User: The target is the FlgN protein from Bacteroidota.

Target sequence: MTKTLYDTGLETELQELYIQVTHWLQDISFLESETLFFRKGIDSYLPEATPPTDKSRFLLMINGQEKQLEALKIKISEFLTLIEPYISDLKKEMNFRLLEQYNNLQTELQELFADVRSTKKELFRYTKSTLSPANAIL

Starting minibinder sequence: MDELVEKVKEALRNNPEEVAELLKGRTPEEIFIVMLAVDDPDDIEYLAKHGFPEYYEFYKKAKKSR

The predicted pose of the binder on its target:
């Protein structure tokens, strides 16, 4: 039987939502690569004389971000499992609690992006200052 | 370093093939700073390929557009 325009719109919206959530796992992988890169740089490329408290501050931020990324990855994976029946069985009705969960996950991811970017900017300024001016004598 | 960062950013926009030459002879610390200055995931992946190959595979897997 022919579906109504309303029913077709709901199917498209659910598919778009599912596709977006699968892309969030790629976003998490990107952020994990960034935090791994930061940690390697702190361990390998800061000067040996770098104050331990400065290193500890950066590592504390990175440790927190890595924990948040792992927790969010689990939440996203569980959410994908939760919404799969709505994609595979068109007669199963989506509820607004699922849309609220989607929005909450999206907000968590956006906040993690901002946190990682903020750490990246701080590390950029810090590391650049340790090299320049390298040979200035006061 | 500001000059190197700006040259690398310009090359990423206009002549990506120049990136390898710009990074040639740079210390790992300098390349690390250049990588920290770039935000676009595609540009970061390209830089990793030429500056930090061990991390290139992680960024490549994370690429959203495929």
């Amino acid at each position: 039987m022919t579906k109504t325009l309303y029913d077709t719109g709901l199917e498209t919206e659910l598919q778009e939502l599912y596709i977006q959530v699968t892309h969030w796992l790629q976003d998490i992988s990107f952020l994990e690569s960034e935090t791994l890169f930061f940690r390697k740089g702190i361990d390998s490329y800061l000067p040996e004389a770098t104050p331990p408290t400065d290193k500890s501050r950066f590592l504390l931020m990175i440790n927190g971000q890595e924990k948040q990324l792992e927790a969010l990855k689990i939440k996203i994976s569980e959410f994908l499992t939760l919404i799969e029946p709505y994609i595979s069985d068109l007669k199963k009705e989506m509820n607004f609690r699922l849309l609220e969960q989607y929005n909450n996950l999206q907000t968590e991811l956006q906040e993690l992006f901002a946190d990682v970017r903020s750490t990246k900017k701080e590390l950029f300024r810090y590391t650049k200052s340790t090299l320049s001016p390298a040979n200035a004598i006061l | 370093m500001d000059e190197l960062v700006e040259k690398v950013k310009e090359a990423l926009r206009n002549n990506p093939e120049e990136v390898a030459e710009l990074l040639k002879g740079r210390t790992p610390e300098e390349i690390f700073i250049v990588m920290l200055a770039v935000d676009d995931p595609d540009d970061i992946e390209y830089l990793a390929k030429h500056g930090f190959p061990e991390y290139y595979e992680f960024y490549k897997k994370a690429k959203k557009s495929r």

Expert: Every structure here, and every gain, loss or neutral effect, is a computational estimate rather than a measurement.

User: In binder helix 5, Tyr55 touches target Phe37 and Lys40, while Lys63 has no steady partner. Is Y55K with K63W likely to strengthen binding?

Expert: No, it probably weakens it, so the starting design remains the current lead. Lys55 meets target Tyr45, Trp63 reaches target Ser33 and Leu36, and the binder shifts. Uncovering part of target Phe37 may be the cost.

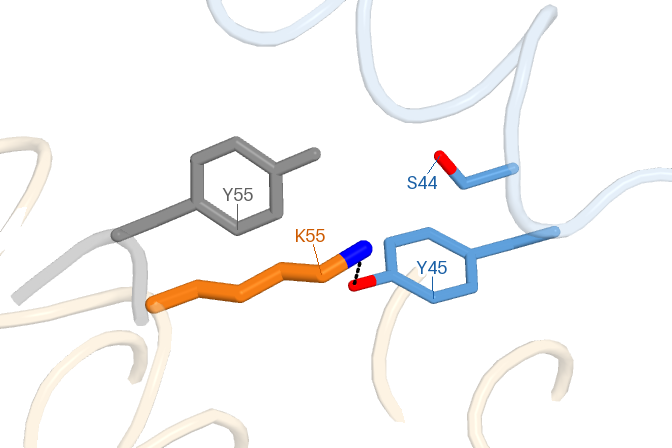
Y55K near target Ser44 and Tyr45, with the old binder overlaid on the new pose, the old side chain gray, the new one orange and target residues blue. Throughout, dashed lines are the polar contacts of just the one model drawn; the text follows the consensus of the predictions, so the two can differ.

User: In the binder's loops, Val38 hydrogen-bonds through its backbone to target Lys120, and Phe52 touches target Phe37 and Tyr45. Do V38Q, F52W and K63S strengthen the binder's hold?

Expert: No, predicted binding gets much weaker. Gln38 keeps the bond, Trp52 adds target Lys40 and Gly41, and Ser63 stays free. Binder Asp39 loses its salt bridge to target Arg117. The larger ring may disturb the fit, though no mutation is isolated.

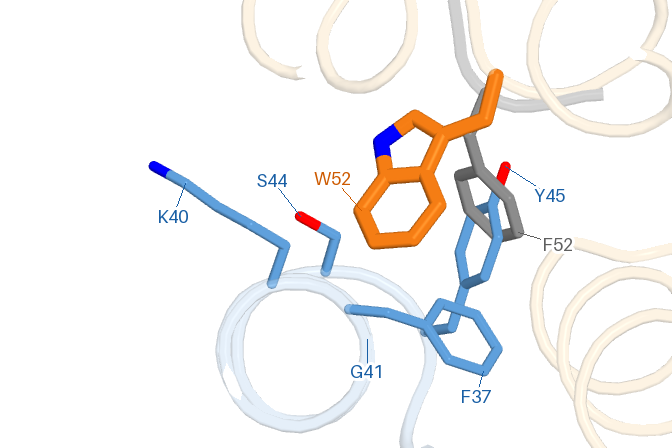
F52W near target Phe37, Lys40 and Tyr45, with the old binder overlaid on the new pose.

User: Binder Leu36, in helix 3, sits among target Phe37, Phe38, Leu123 and Phe124. Quick check on L36V with F52W: gain, loss or wash?

Expert: A large predicted loss, and the binder cannot be placed reliably. Valine may be too short for that hydrophobic patch, and tryptophan may add to the harm.

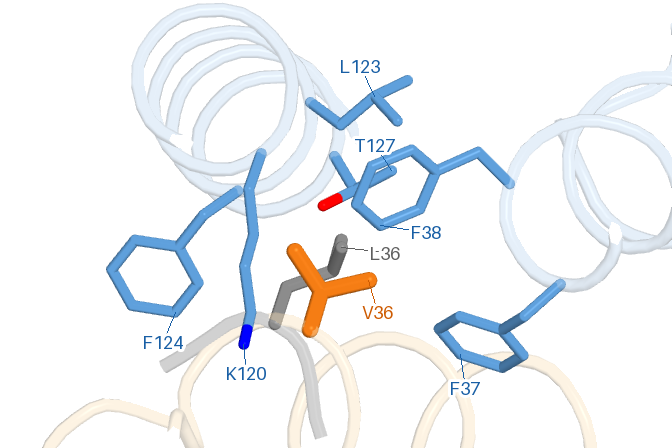
L36V among target Phe37, Phe38, Leu123 and Phe124.

User: Binder Ile33, in helix 3, touches target Phe124, Thr127, Lys128 and Leu131. Following I33A and K63Y, how does the variant compare with the current lead?

Expert: It is predicted to bind comparably and is not kept. Ala33 retains only target Phe124, while Tyr63 reaches target Phe30. Isoleucine's bulk seems dispensable, unless the tyrosine compensates.

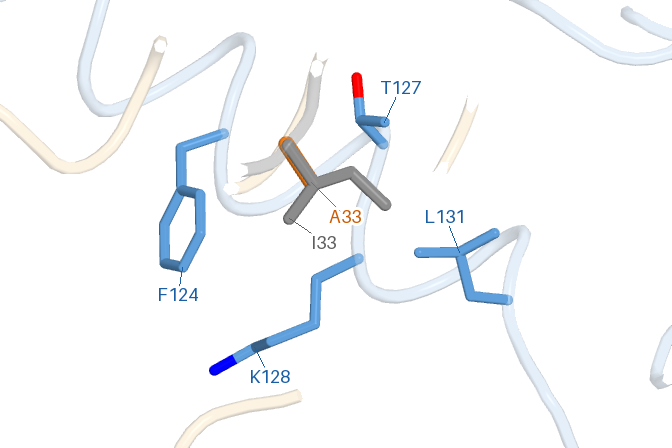
I33A beside target Phe124, Thr127, Lys128 and Leu131.

User: Binder Asp2, in helix 1, forms a salt bridge with target Lys128, and Ala37, in helix 3, touches target Phe124. What do D2G and A37P do to binding?

Expert: They likely weaken it. Gly2 loses the bridge, while Pro37 still meets target Phe124. Binder Phe32 and Ile33 also lose contacts, suggesting that proline, which lacks a backbone amide hydrogen, distorts their helix.

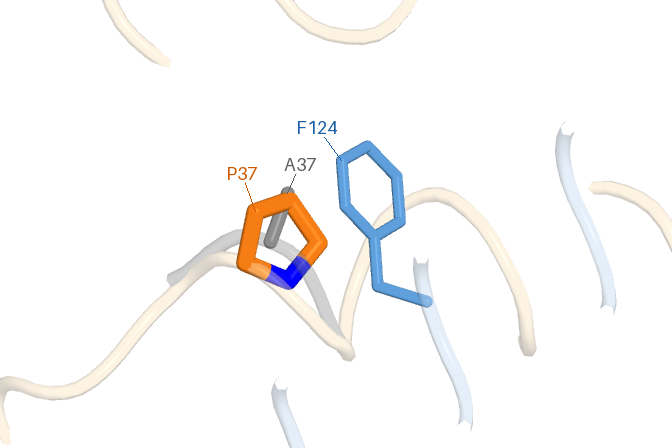
A37P beside target Phe124.

User: Binder Phe32, in helix 3, spans target Phe37, Gly41, Tyr45, Leu123 and Thr127. Would you expect F32M, I33Y and K63L to destabilise the complex?

Expert: Yes, probably severely. Met32 loses target Leu123, neither it nor Tyr33 holds target Thr127, and Leu63 finds no partner. Methionine may fill the space less well than a flat ring, or tyrosine may crowd it.

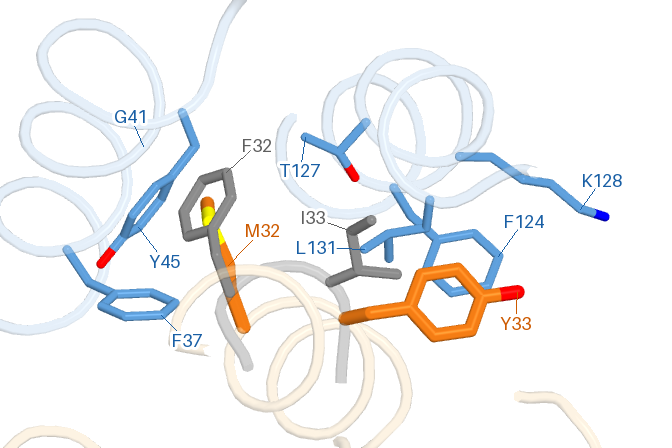
F32M and I33Y near target Phe37, Tyr45, Phe124 and Thr127.

User: Binder Glu29, in helix 3, rests against target Tyr45 and Leu131, and loop residue Asp39 pairs with target Arg117. Are E29T and D39N likely to strengthen binding?

Expert: Yes, likely, and this variant becomes the current lead. Thr29 hydrogen-bonds to the backbone of target Tyr45, while Asn39 touches target Arg117 without the salt bridge. A short hydroxyl side chain may suit the end of that target helix, but either mutation could be responsible.

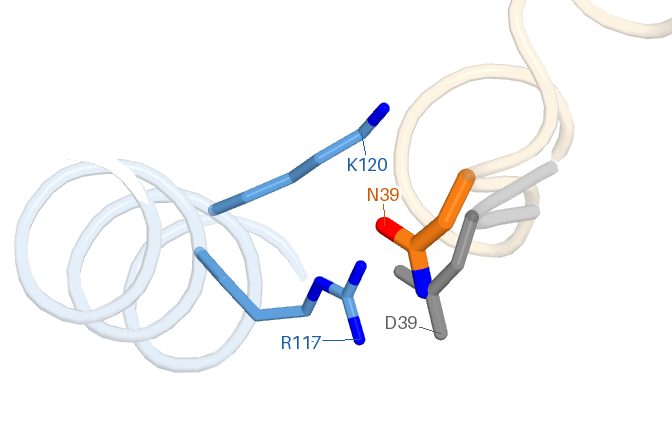
D39N near target Arg117 and Lys120.

User: Binder Thr29 now bonds to target Tyr45, and Ile33 still lies along target Phe124, Thr127, Lys128 and Leu131. Do T29S and I33F tighten the hold?

Expert: No, modelled binding gets much weaker. Both new residues keep the same partners, so the contacts don't explain it. Phenylalanine may be too bulky, or threonine's methyl group may matter.

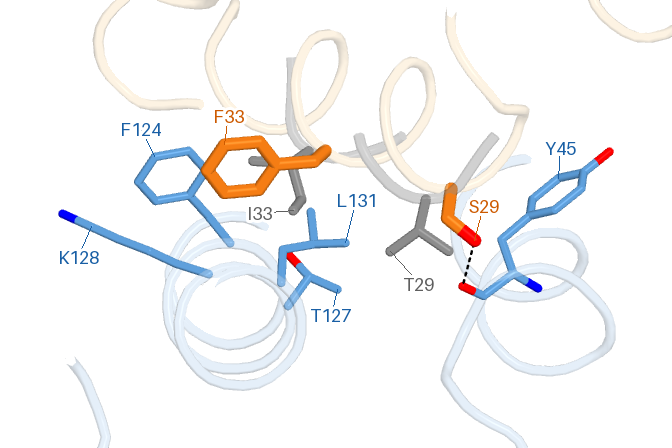
I33F and T29S near target Tyr45, Phe124 and Leu131.

User: Binder Phe58, in helix 5, touches target Leu36. Add F58E to the reversions T29E and N39D, facing target Tyr45 and Arg117: gain, loss or wash?

Expert: A predicted loss. Glu58 and Asp39 form salt bridges with target Lys40 and Arg117, while Glu29 touches target Pro47 and Leu131. The charge pairs apparently don't repay the lost backbone bond and hydrophobic contact.

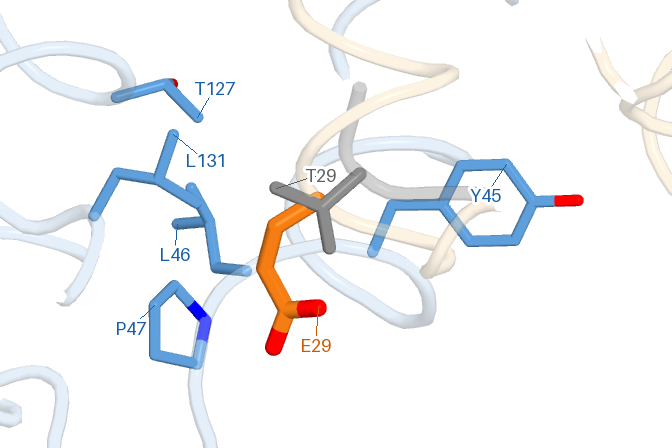
T29E near target Tyr45, Pro47 and Leu131.

User: Binder Ile44, in helix 4, touches target Phe30, and Phe52 meets target Phe37 and Tyr45. After I44H and F52W, how does binding compare with the current lead?

Expert: It is expected to be worse. His44 meets target Phe37 instead, and Trp52 adds target Lys40, Gly41 and a hydrogen bond to Tyr45. Leaving target Phe30, or accommodating tryptophan, may cost more than these contacts return.

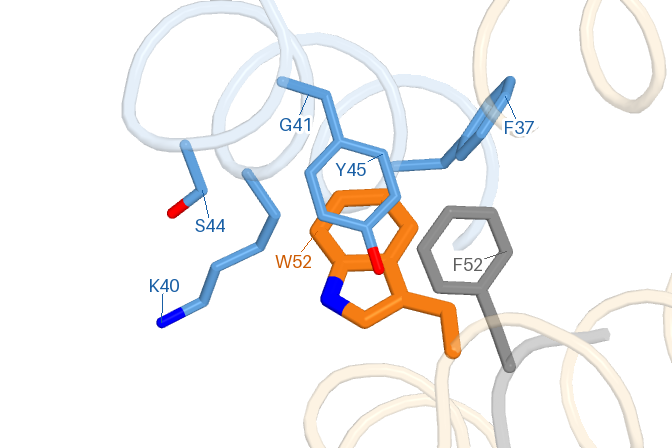
F52W among target Phe37, Lys40, Gly41 and Tyr45.

User: Binder Leu36 and Ala37 share the patch around target Phe124, and terminal Arg66 grazes target Gln26. What do L36Y, A37G and R66Y do to binding?

Expert: They are predicted to weaken it greatly, leaving no trustworthy arrangement to read contacts from. Tyrosine may be too large and polar for leucine's site, and glycine may loosen the helix.

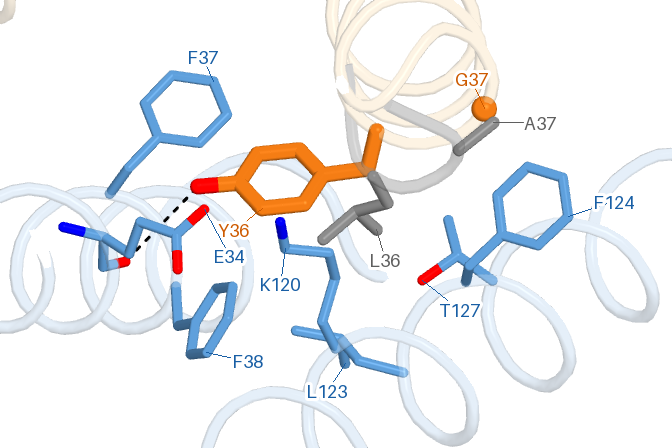
L36Y and A37G near target Phe37, Phe38, Leu123 and Phe124.

User: Binder Asn39 touches target Arg117, while Tyr55 now meets target Phe37 and bonds to the backbone of target Ser33. Would you expect N39S and Y55W to destabilise the complex?

Expert: No, stability likely stays the same, and the current lead stands. Ser39 only brushes target Phe30 and Lys120, while Trp55 covers target Leu36, Phe37 and Lys40. Both may be tolerated, or their effects may cancel.

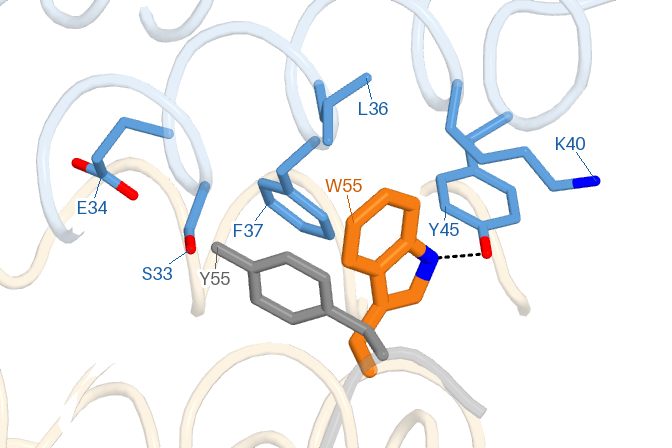
Y55W near target Leu36, Phe37 and Lys40.

User: Binder Val5, in helix 1, grazes target Phe124, Leu36 fills the hydrophobic patch, and Ile44 touches target Phe30. Are V5P, L36K and I44V likely to strengthen binding?

Expert: No, they probably weaken it sharply, and the binder's position becomes uncertain. Burying lysine's charge is a plausible cause, as is putting proline in a helix.

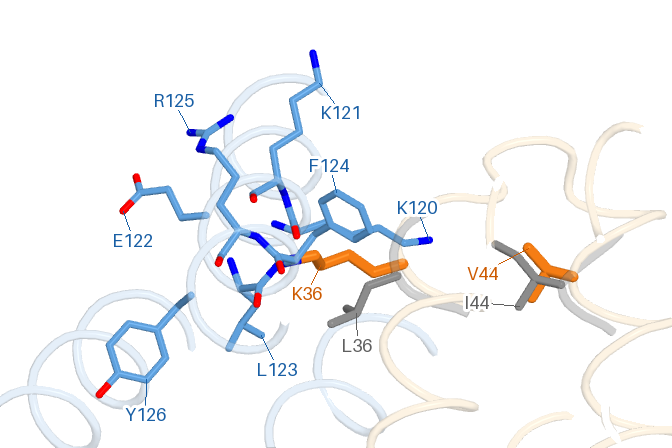
L36K and I44V, overlaid on the earlier design's pose, with target Lys120, Leu123 and Phe124.

User: Binder Glu30, in helix 3, skims target Leu131, while Leu36 and Phe52 both touch target Phe37. Do E30R, L36V and F52I strengthen the hold?

Expert: No, computed binding gets far weaker, with no dependable placement. Every variant replacing binder Leu36 has ended this way, which suggests leucine's shape matters, although it never changes alone.

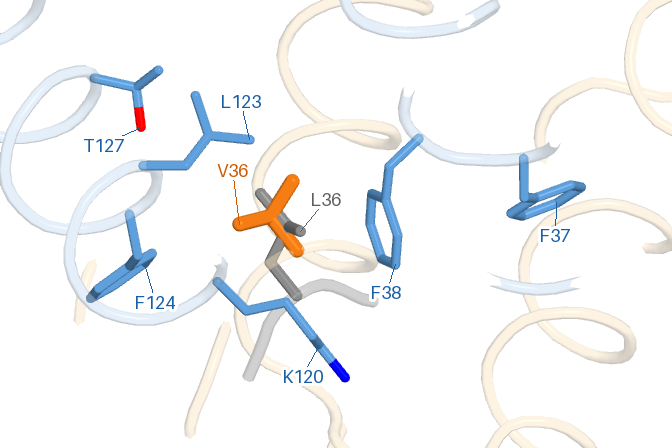
L36V facing target Phe37, Phe38, Leu123 and Phe124.

User: Binder Val5 lightly contacts target Phe124, and Phe58 leans on target Leu36. Quick check on V5A with F58Y: gain, loss or wash?

Expert: A likely loss. Ala5 has no steady partner, Tyr58 moves to target Lys40, and binder Asn39 loses target Arg117. The added hydroxyl may draw the ring away from a useful hydrophobic contact.

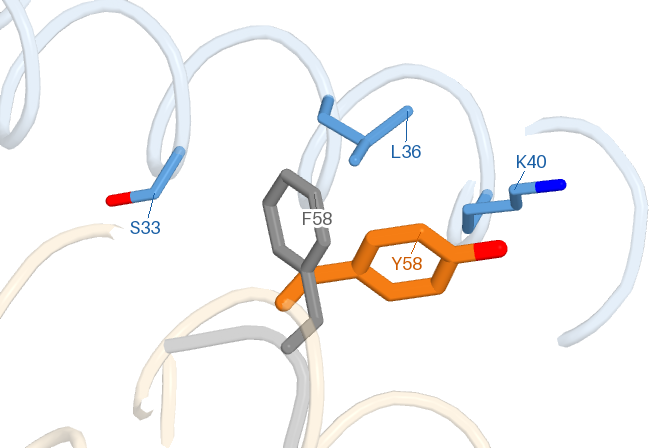
F58Y near target Ser33, Leu36 and Lys40.

User: Binder Ile33 reaches from target Phe124 to Leu131, Tyr55 meets target Ser33 and Phe37, and Phe58 meets target Leu36. Following I33A, Y55V and F58L, how does the variant compare?

Expert: It is predicted to bind better and becomes the current lead. Ala33 touches target Phe124 and Thr127, Val55 touches target Phe37 and Tyr45, and Leu58 keeps target Leu36 while its backbone bonds to target Ser33. Binder Thr29 adds a backbone-to-backbone bond with target Tyr45. Together, the smaller hydrophobic side chains may let the binder settle closer.

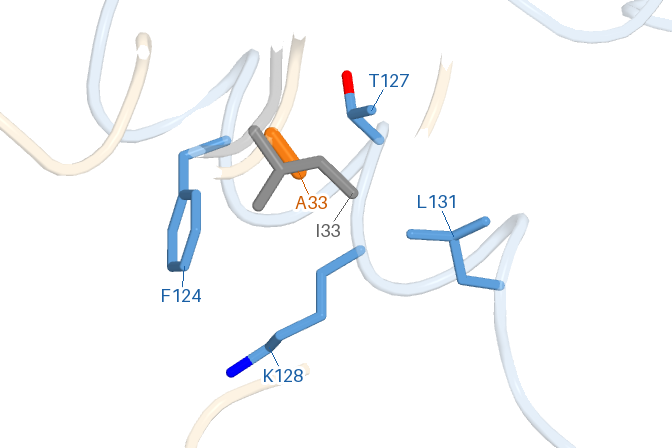
I33A facing target Phe124, Thr127, Lys128 and Leu131.

User: Binder Val5 grazes target Phe124, while Thr29 and Asn39 hydrogen-bond to target Tyr45 and Arg117, respectively. What do V5I, T29E and N39F do to binding?

Expert: They likely weaken it severely, and no reliable complex emerges. Neither glutamate nor phenylalanine has a side chain suited to reproducing those bonds, which may explain it.

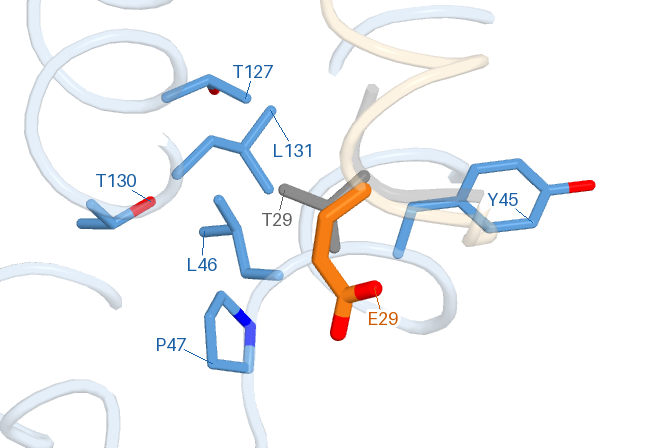
T29E beside target Tyr45, Leu46, Pro47 and Leu131.

User: Binder Pro41, in helix 4, touches target Phe30, Phe52 touches target Tyr45, and Ala62, in helix 5, touches target Ser29. Would you expect P41A, F52L and A62Q to destabilise the complex?

Expert: No, stability likely holds steady, and the variant is not kept. Ala41 and Leu52 retain their partners. Gln62 bonds to target Ser29 and Glu32 and touches target Ser33 and Leu36, but binder Thr29 loses its backbone-to-backbone bond, perhaps offsetting that.

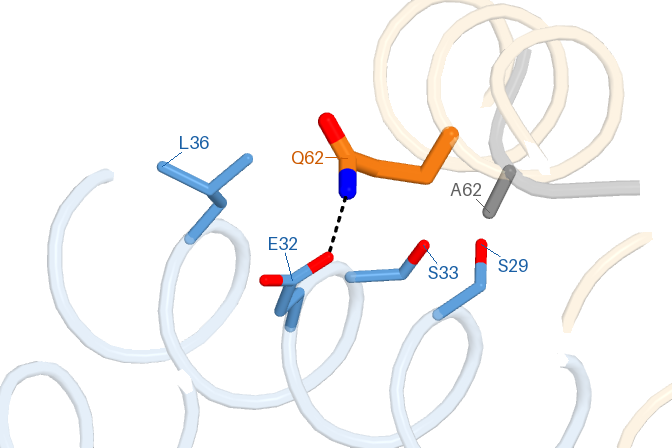
A62Q near target Ser29, Glu32, Ser33 and Leu36.

User: Which design is best overall?

Expert: The one carrying E29T, I33A, D39N, Y55V and F58L, which is predicted to bind far better than the start.

Final sequence: MDELVEKVKEALRNNPEEVAELLKGRTPTEIFAVMLAVNDPDDIEYLAKHGFPEVYELYKKAKKSR

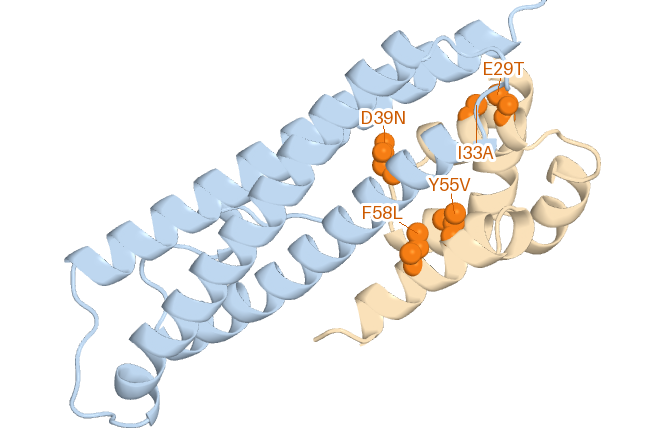
The final complex, with the target pale blue, the binder pale orange and side chains that differ from the start as orange spheres.

User: What does this target want from a binder?

Expert: The predictions favor a hydrophobic core, with binder Phe32 and Leu36 covering target Phe37, Phe38, Tyr45, Leu123 and Phe124. Beside it, binder Ile44 and Tyr59 cover target Phe30. At the edges, they favor short, neutral polar side chains: binder Thr29 for the backbone of target Tyr45, and binder Asn39 for target Arg117. Modest nonpolar residues suit binder positions 33, 55 and 58, here alanine, valine and leucine.

They disfavor replacing binder Phe32 or Leu36, aromatics at 33, tryptophan at 52, charges at 55 or 58, glutamate at 29, and new prolines in helices. Because the mutations come in groups, each preference is an inference. Extra contacts and salt bridges alone do not ensure better predicted binding, and a close fit seems to count for more.